Q: The target is a DUF1918 domain-containing protein from Mycobacteriales: MKAKVGDYLVVKGTTVEQHDQRGVITEVRSADGSPPYVVRWLSSDHIATVYPGPDALVVTPAEQEAADARHRAH

The starting binder is an antibody Fv: VH: QVQLVQSGAEVKKPGASVKVSCKASGYNFALYFMHWVRQAPGQGLEWMGYIFQAMGLIKYNEKFKGKATMTSDTSASTAYMELSSLRSDDTAVYYCAREGSTTLSLKYWGQGTTVTVSS VL: DIVMTQSPSTLSASVGDRVTITCKASQSDYSVLAWYQQKPGKAPKLLISDNSNLASGVPSRFSGSGSGTEFTLTISSLQPDDFATYFCQQHSSSSITFGQGTKLEIK

In silico complex, binder last:
Amino acid sequence: MKAKVGDYLVVKGTTVEQHDQRGVITEVRSADGSPPYVVRWLSSDHIATVYPGPDALVVTPAEQEAADARHRAH
Amino acid sequence: QVQLVQSGAEVKKPGASVKVSCKASGYNFALYFMHWVRQAPGQGLEWMGYIFQAMGLIKYNEKFKGKATMTSDTSASTAYMELSSLRSDDTAVYYCAREGSTTLSLKYWGQGTTVTVSS
Amino acid sequence: DIVMTQSPSTLSASVGDRVTITCKASQSDYSVLAWYQQKPGKAPKLLISDNSNLASGVPSRFSGSGSGTEFTLTISSLQPDDFATYFCQQHSSSSITFGQGTKLEIK
């Protein structure tokens, strides 16, 4: 997994009651973009250093904008 | 070098509106939370709300719902706050402030915009 | 909302003194506590983030400590530049609130 500052980290919910978690990556300490990432979680107003698990995805700003545009158009 | 430059002082009559701007430079504007904080004369600091433009996320302090409207223009790297139906107790200095990259704390502050409401 | 109560409201002190400003939270479920310094006519300046982390460029005579509902800002040896008003601030998922402020004056 590789990411850069400004990418989003999305962690899928594991139950019907647990929603997806989305945060913006504000710091990448490695030179090659590998974990861990400093993440500012959008809904919980929390900053944490994250070692992503297998249920985490990196979403670029362009990928996020494309997804948002599709939702607006429906 | 992160910099926040706010619009100049405003003098308004009761019932008018005012729109304060905060132009950001030195970082990717859309990727950080921008906050608005007010300070009435001789008083403490009071949080008004934040905006995160990349996701269209806006949160208001309940006290300011209906009074304040926060918007932004990503192409101009500028945050705006509009105050409506101004009253004399809206007289204050209004600050924009940005979170740090590794902390929720307000690391960068604009110079403040004085809004005076008097008849 | 979490109410932040500072004490004292005003503190008179001399250059070289050690001073402590206390901030009490009404609840312990906040995420972040910060301290700010403000001089007349100026914007606030971040001193301490995340309870105890010294902000970049802030002198080491400033320190923050505390947990739960009680927090302190300490200035180990006052300098002339330290006479200002100080605010604590909490950030939780439910609210963002400042303490009412402590004015530190020259004796």

Where do they meet?

A: With each chain numbered sequentially, heavy-chain F52, M55 and L57 cover a patch around target Y8, V24 and L42. Heavy-chain F33, Y50, E99 and L104 gather around target R40 and D45, while heavy-chain L31, Y32 and S101 lie along target G6 and T26. None of these binders has been made or assayed; all structures and outcomes are predictions.

Q: Is the first trial, light-chain H91Y, something I'd regret ordering?

A: Probably; predicted binding gets far worse. The histidine, in CDR-L3, only grazes target R40 and D45, and with tyrosine no reliable pose emerges. The larger ring may not fit beside that charged pair.

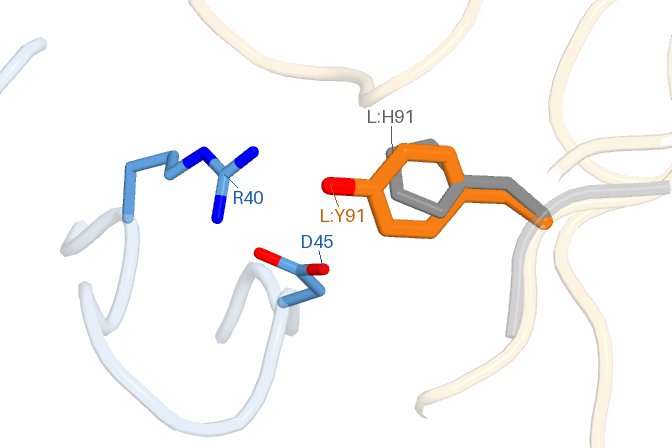
Light-chain H91Y is laid onto the earlier pose near target R40 and D45, with the old side chain gray, the new one orange and target residues blue. The close-ups each come from a single predicted structure, whose polar contacts are dashed; only those that persist from model to model count as bonds in the text.

Q: Judge heavy-chain L104F: does binding to the target drop?

A: Yes, predicted binding drops sharply. This CDR-H3 leucine rests against target R40, D45 and I47, whereas the variant cannot be placed with confidence. A rigid aromatic ring probably suits that space less well than a smaller, branched side chain.

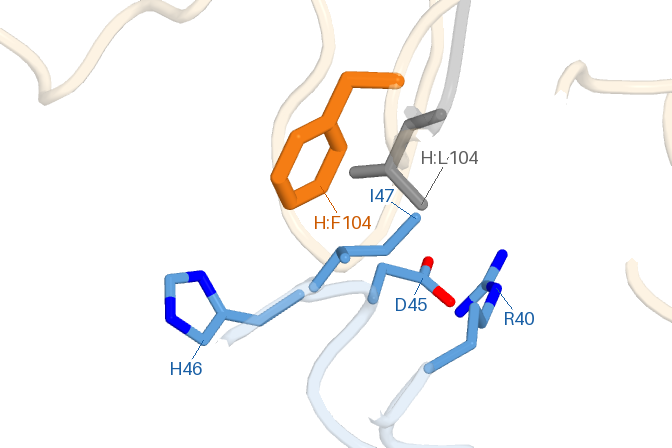
Heavy-chain L104F is overlaid on the earlier pose beside target R40, D45, H46 and I47.

Q: Does light-chain S92Y make the association less stable?

A: Yes, the modelled association is much less stable. The serine only brushes target D45, yet tyrosine leaves no dependable pose. So faint a contact does not explain the loss.

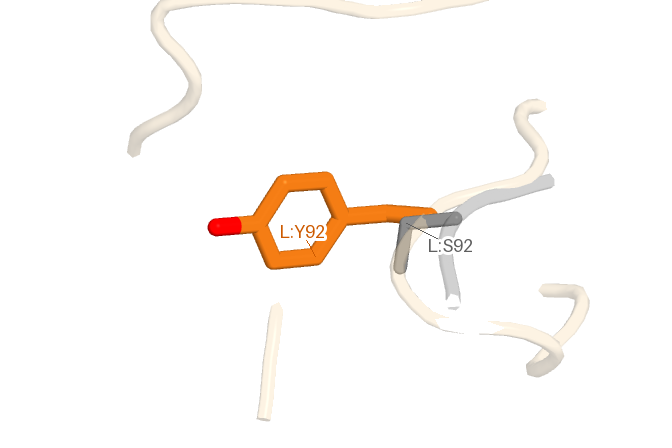
Light-chain S92Y is shown on the earlier pose, with no target residue close enough to draw.

Q: Would I regret ordering light-chain S31R?

A: Probably; expected binding is far worse. This CDR-L1 serine sits at the fringe of target D45. Arginine could in principle pair with that acid, but no convincing complex appears. Its length, or the positive charge of target R40 nearby, may interfere.

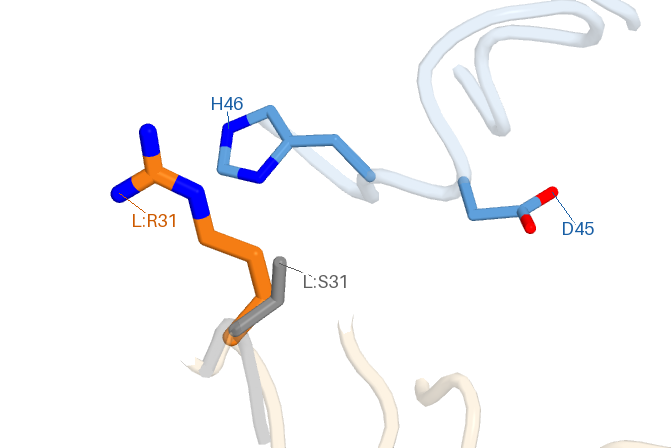
Light-chain S31R is laid onto the earlier pose near target D45 and H46.

Q: Does binding drop with heavy-chain Y50A?

A: Yes, computed binding falls steeply. The CDR-H2 tyrosine lies against target D45 and hydrogen-bonds to it. Alanine has neither the reach nor the hydroxyl, which plausibly explains why the variant has no reliable pose.

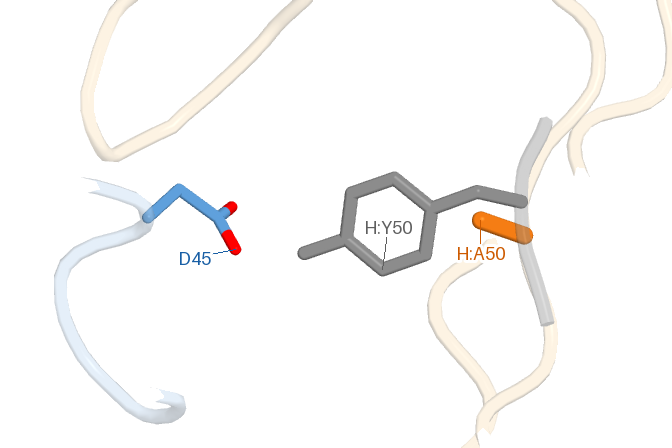
Heavy-chain Y50A is shown with target D45.

Q: Does heavy-chain A54G destabilize the association?

A: No, the predicted association becomes more stable. The CDR-H2 alanine hardly reaches target Y8 and D68, while glycine makes a backbone hydrogen bond to that Y8. Light-chain H91 also gains a hydrogen bond to target D45. Removing the methyl may let the loop settle closer. This variant replaces the start as the working design.

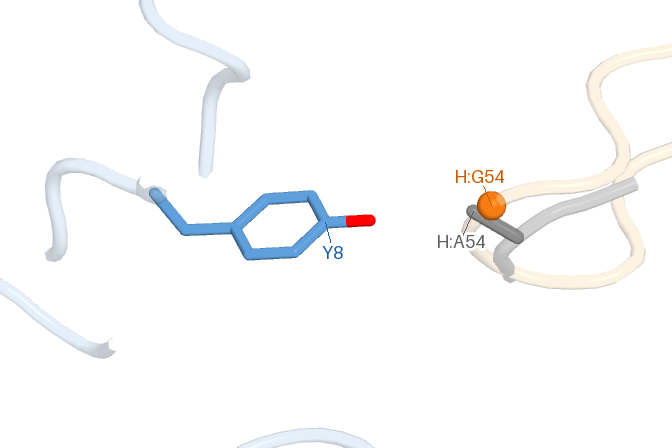
Heavy-chain A54G is shown with target Y8.

Q: Is adding heavy-chain M55D something I'd regret?

A: Probably; predicted binding is far worse than the working design's. Methionine nestles among target Y8, R22, L42 and Q64. With aspartate the binder takes a different pose, where that residue just skims target P35. A short, charged side chain seems ill suited to covering tyrosine and leucine, since burying it costs its contact with water.

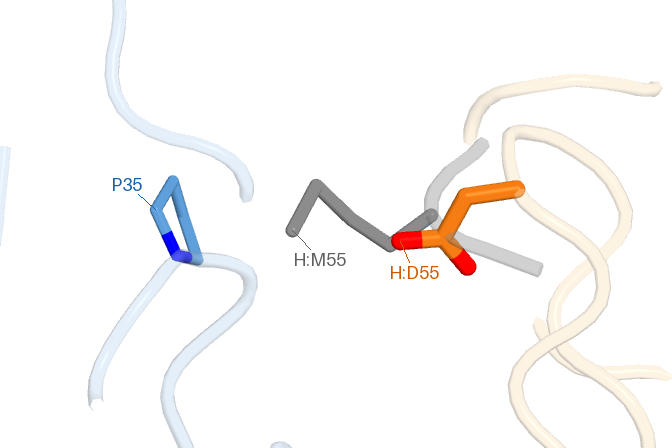
Heavy-chain M55D appears near target P35, with the old binder laid onto the new pose.

Q: Judge light-chain S92K: does binding fall?

A: Yes, it is predicted to fall a long way. Serine's glancing contact with target D45 gives way to an uncertain pose, despite lysine's complementary charge. Tyrosine fares similarly, so size may be the problem, though the contacts do not establish that.

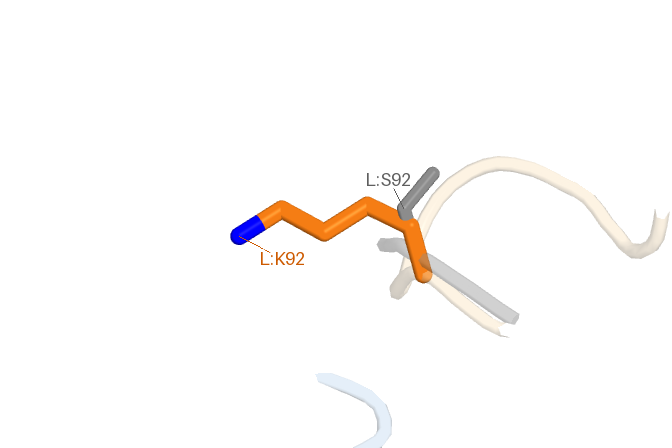
Light-chain S92K is overlaid on the earlier pose, with no target residue near enough to show.

Q: With heavy-chain G54 in place, does light-chain H91Y make the association less stable?

A: Yes, again much less stable in the prediction. Here the histidine hydrogen-bonds to target D45, and tyrosine yields no trustworthy pose. Because the substitution loses whether or not that bond is there to break, poor fit is the likelier cause.

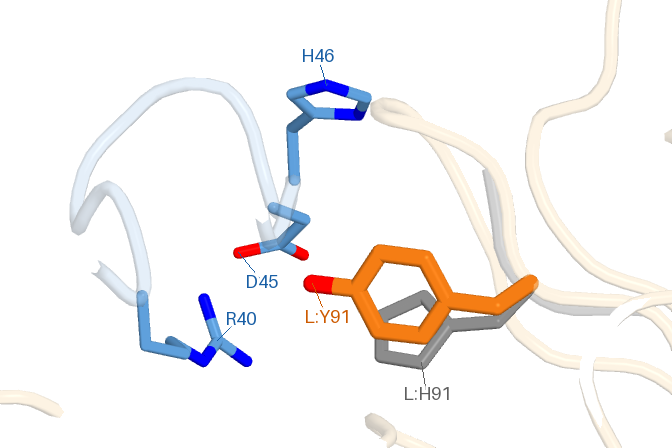
Light-chain H91Y is laid onto the earlier pose beside target R40, D45 and H46.

Q: Would I regret ordering heavy-chain L31N?

A: Probably; modelled binding gets much worse. The CDR-H1 leucine leans on target V5 and G6, and the asparagine variant cannot be placed reliably. The two side chains are similar in size, which suggests that this spot needs a nonpolar surface.

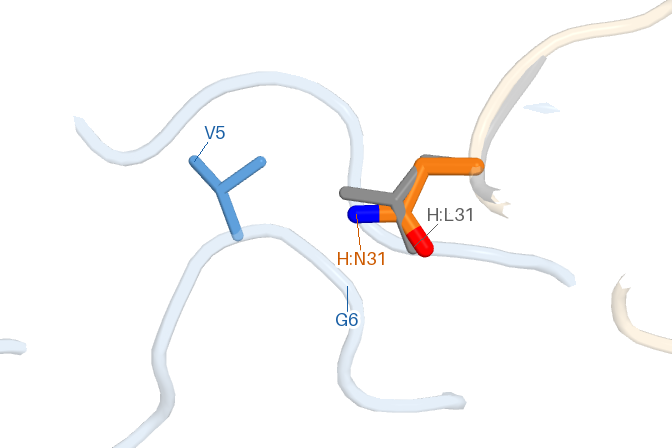
Heavy-chain L31N is shown on the earlier pose with target V5 and G6.

Q: Judge heavy-chain L104Q: does binding drop?

A: Yes, computed binding drops heavily. Leucine's fit against target R40, D45 and I47 is replaced by no dependable pose, although glutamine can hydrogen-bond to charged neighbours. Taken with the phenylalanine trial, this suggests that both leucine's shape and its nonpolar character count.

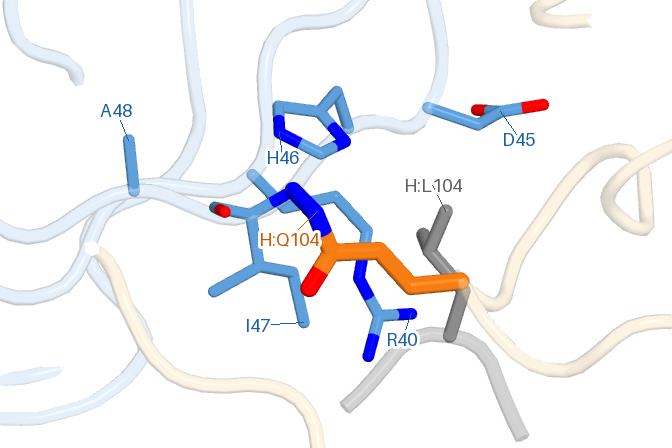
Heavy-chain L104Q is shown among target R40, D45, H46, I47 and A48.

Q: Does heavy-chain G54F loosen the association?

A: Yes, the predicted association is far less stable. Glycine's backbone bonds to target Y8, while phenylalanine leaves the pose unresolved. With glycine also ahead of alanine, there seems to be little room for a side chain here.

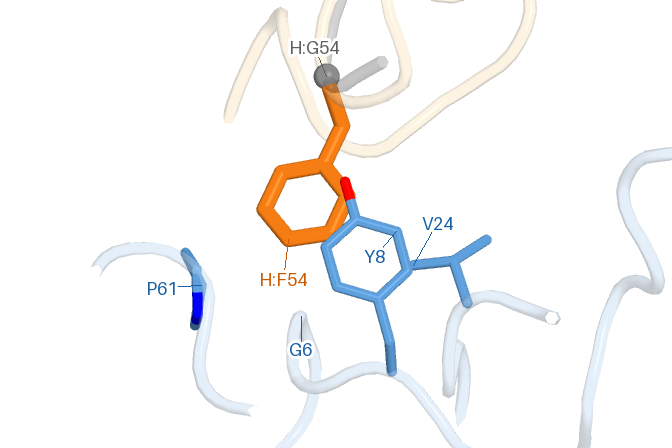
Heavy-chain G54F is laid onto the earlier pose near target G6, Y8, V24 and P61.

Q: Is heavy-chain Y32R something I'd regret ordering?

A: No, it improves predicted binding. Tyrosine rests on target T26; arginine keeps that contact and adds a hydrogen bond to the same residue's backbone, probably helped by its flexible reach and donor-rich tip. Heavy-chain L31 also picks up target P61. The gain comes despite losing the hydrogen bonds from heavy-chain G54 to target Y8 and from light-chain H91 to target D45. The substitution joins the working design.

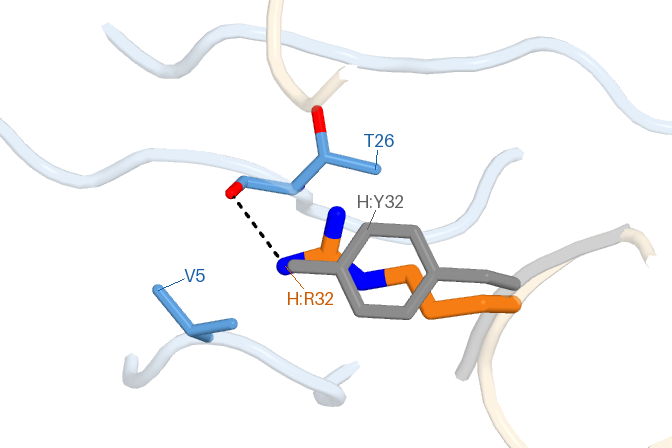
Heavy-chain Y32R is shown with target V5 and T26.

Q: Judge heavy-chain R32S: does binding drop?

A: Yes, predicted binding drops. Serine has no consistent contact with the target, apparently being too short to replace arginine's packing and hydrogen bond at target T26. Heavy-chain L31 and T102 also lose touch with target P61 and V38, respectively. Light-chain S93 newly meets target S44, but arginine stays in the working design.

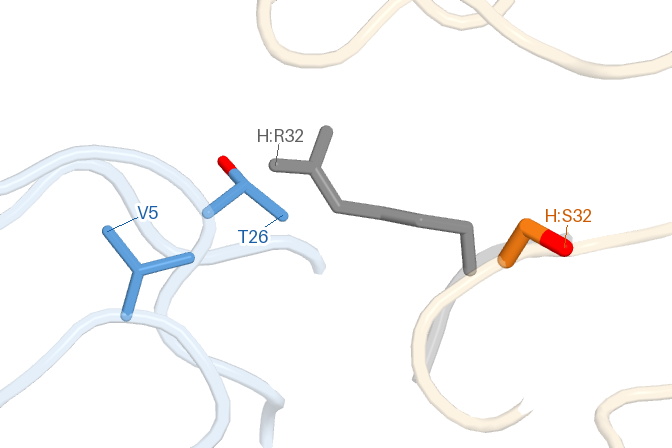
Heavy-chain R32S is shown with target V5 and T26.

Q: Does heavy-chain M55Y make the association less stable?

A: Yes, the computed association is much less stable. Methionine's contacts with target Y8, L42 and Q64 give way to a hydrogen bond from tyrosine to the backbone of target P35. Heavy-chain L31 leaves target P61, and heavy-chain R32 loses its bond to target T26. As with aspartate, the replacement seems unable to fill the space that flexible methionine occupies.

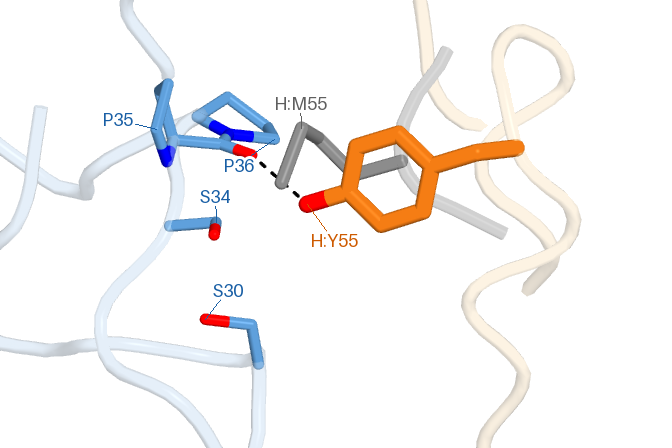
Heavy-chain M55Y appears near target S30, S34, P35 and P36, with the old binder laid onto the new pose.

Q: Would I regret ordering heavy-chain F33Y?

A: Probably; predicted binding gets far worse. Phenylalanine lies against target R40 and L42, and tyrosine gives no credible pose. The only addition is a hydroxyl, which may be crowded or buried without a partner.

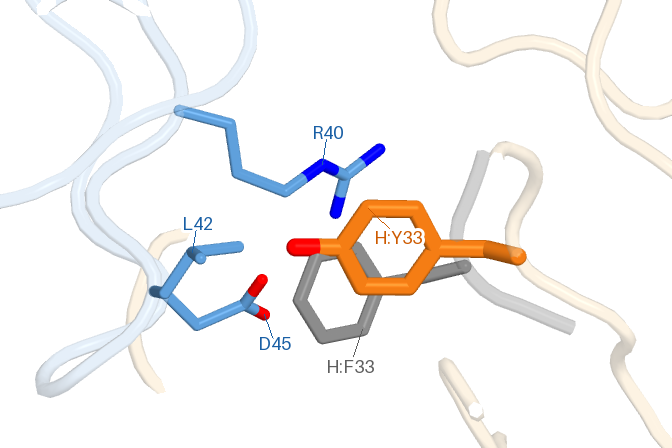
Heavy-chain F33Y is shown with target R40, L42 and D45.

Q: Which design comes out best overall?

A: The one carrying heavy-chain Y32R+A54G. Its predicted binding is far better than the start's, and its interface is modelled with moderate confidence. Its sequence is: VH: QVQLVQSGAEVKKPGASVKVSCKASGYNFALRFMHWVRQAPGQGLEWMGYIFQGMGLIKYNEKFKGKATMTSDTSASTAYMELSSLRSDDTAVYYCAREGSTTLSLKYWGQGTTVTVSS VL: DIVMTQSPSTLSASVGDRVTITCKASQSDYSVLAWYQQKPGKAPKLLISDNSNLASGVPSRFSGSGSGTEFTLTISSLQPDDFATYFCQQHSSSSITFGQGTKLEIK

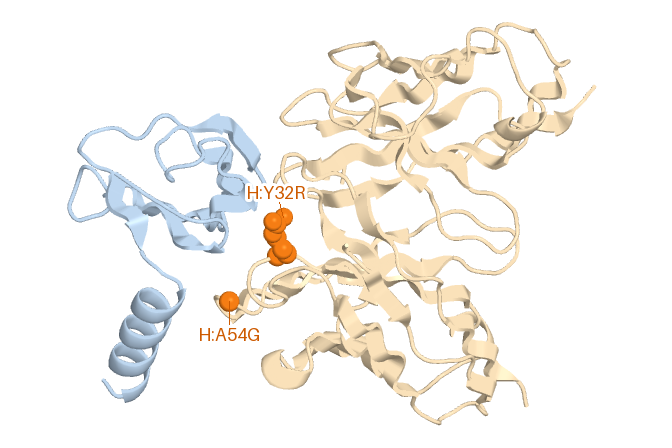
The whole final complex shows the target in pale blue and the binder in pale orange, with side chains that differ from the start as orange spheres.

Q: What does this target want from a binder?

A: The predictions favor an interface carried by the heavy chain. Around target R40 and D45, they prefer heavy-chain F33 without a hydroxyl, a hydrogen-bonding Y50 and a branched, nonpolar L104. Heavy-chain E99 and K59 form salt bridges to target R40 and D45, respectively, though no trial probes them.

At target Y8 and L42, they favor flexible heavy-chain M55 beside a minimal G54, with heavy-chain F52 and L57 supplying further, untested packing. Near target G6 and T26, they favor nonpolar heavy-chain L31 and a long hydrogen-bond donor, heavy-chain R32.

They argue against polar replacements at heavy-chain 31, 55 and 104, aromatic rings at heavy-chain 54, 55 and 104, and larger side chains at light-chain 31, 91 and 92, even positively charged ones near target D45.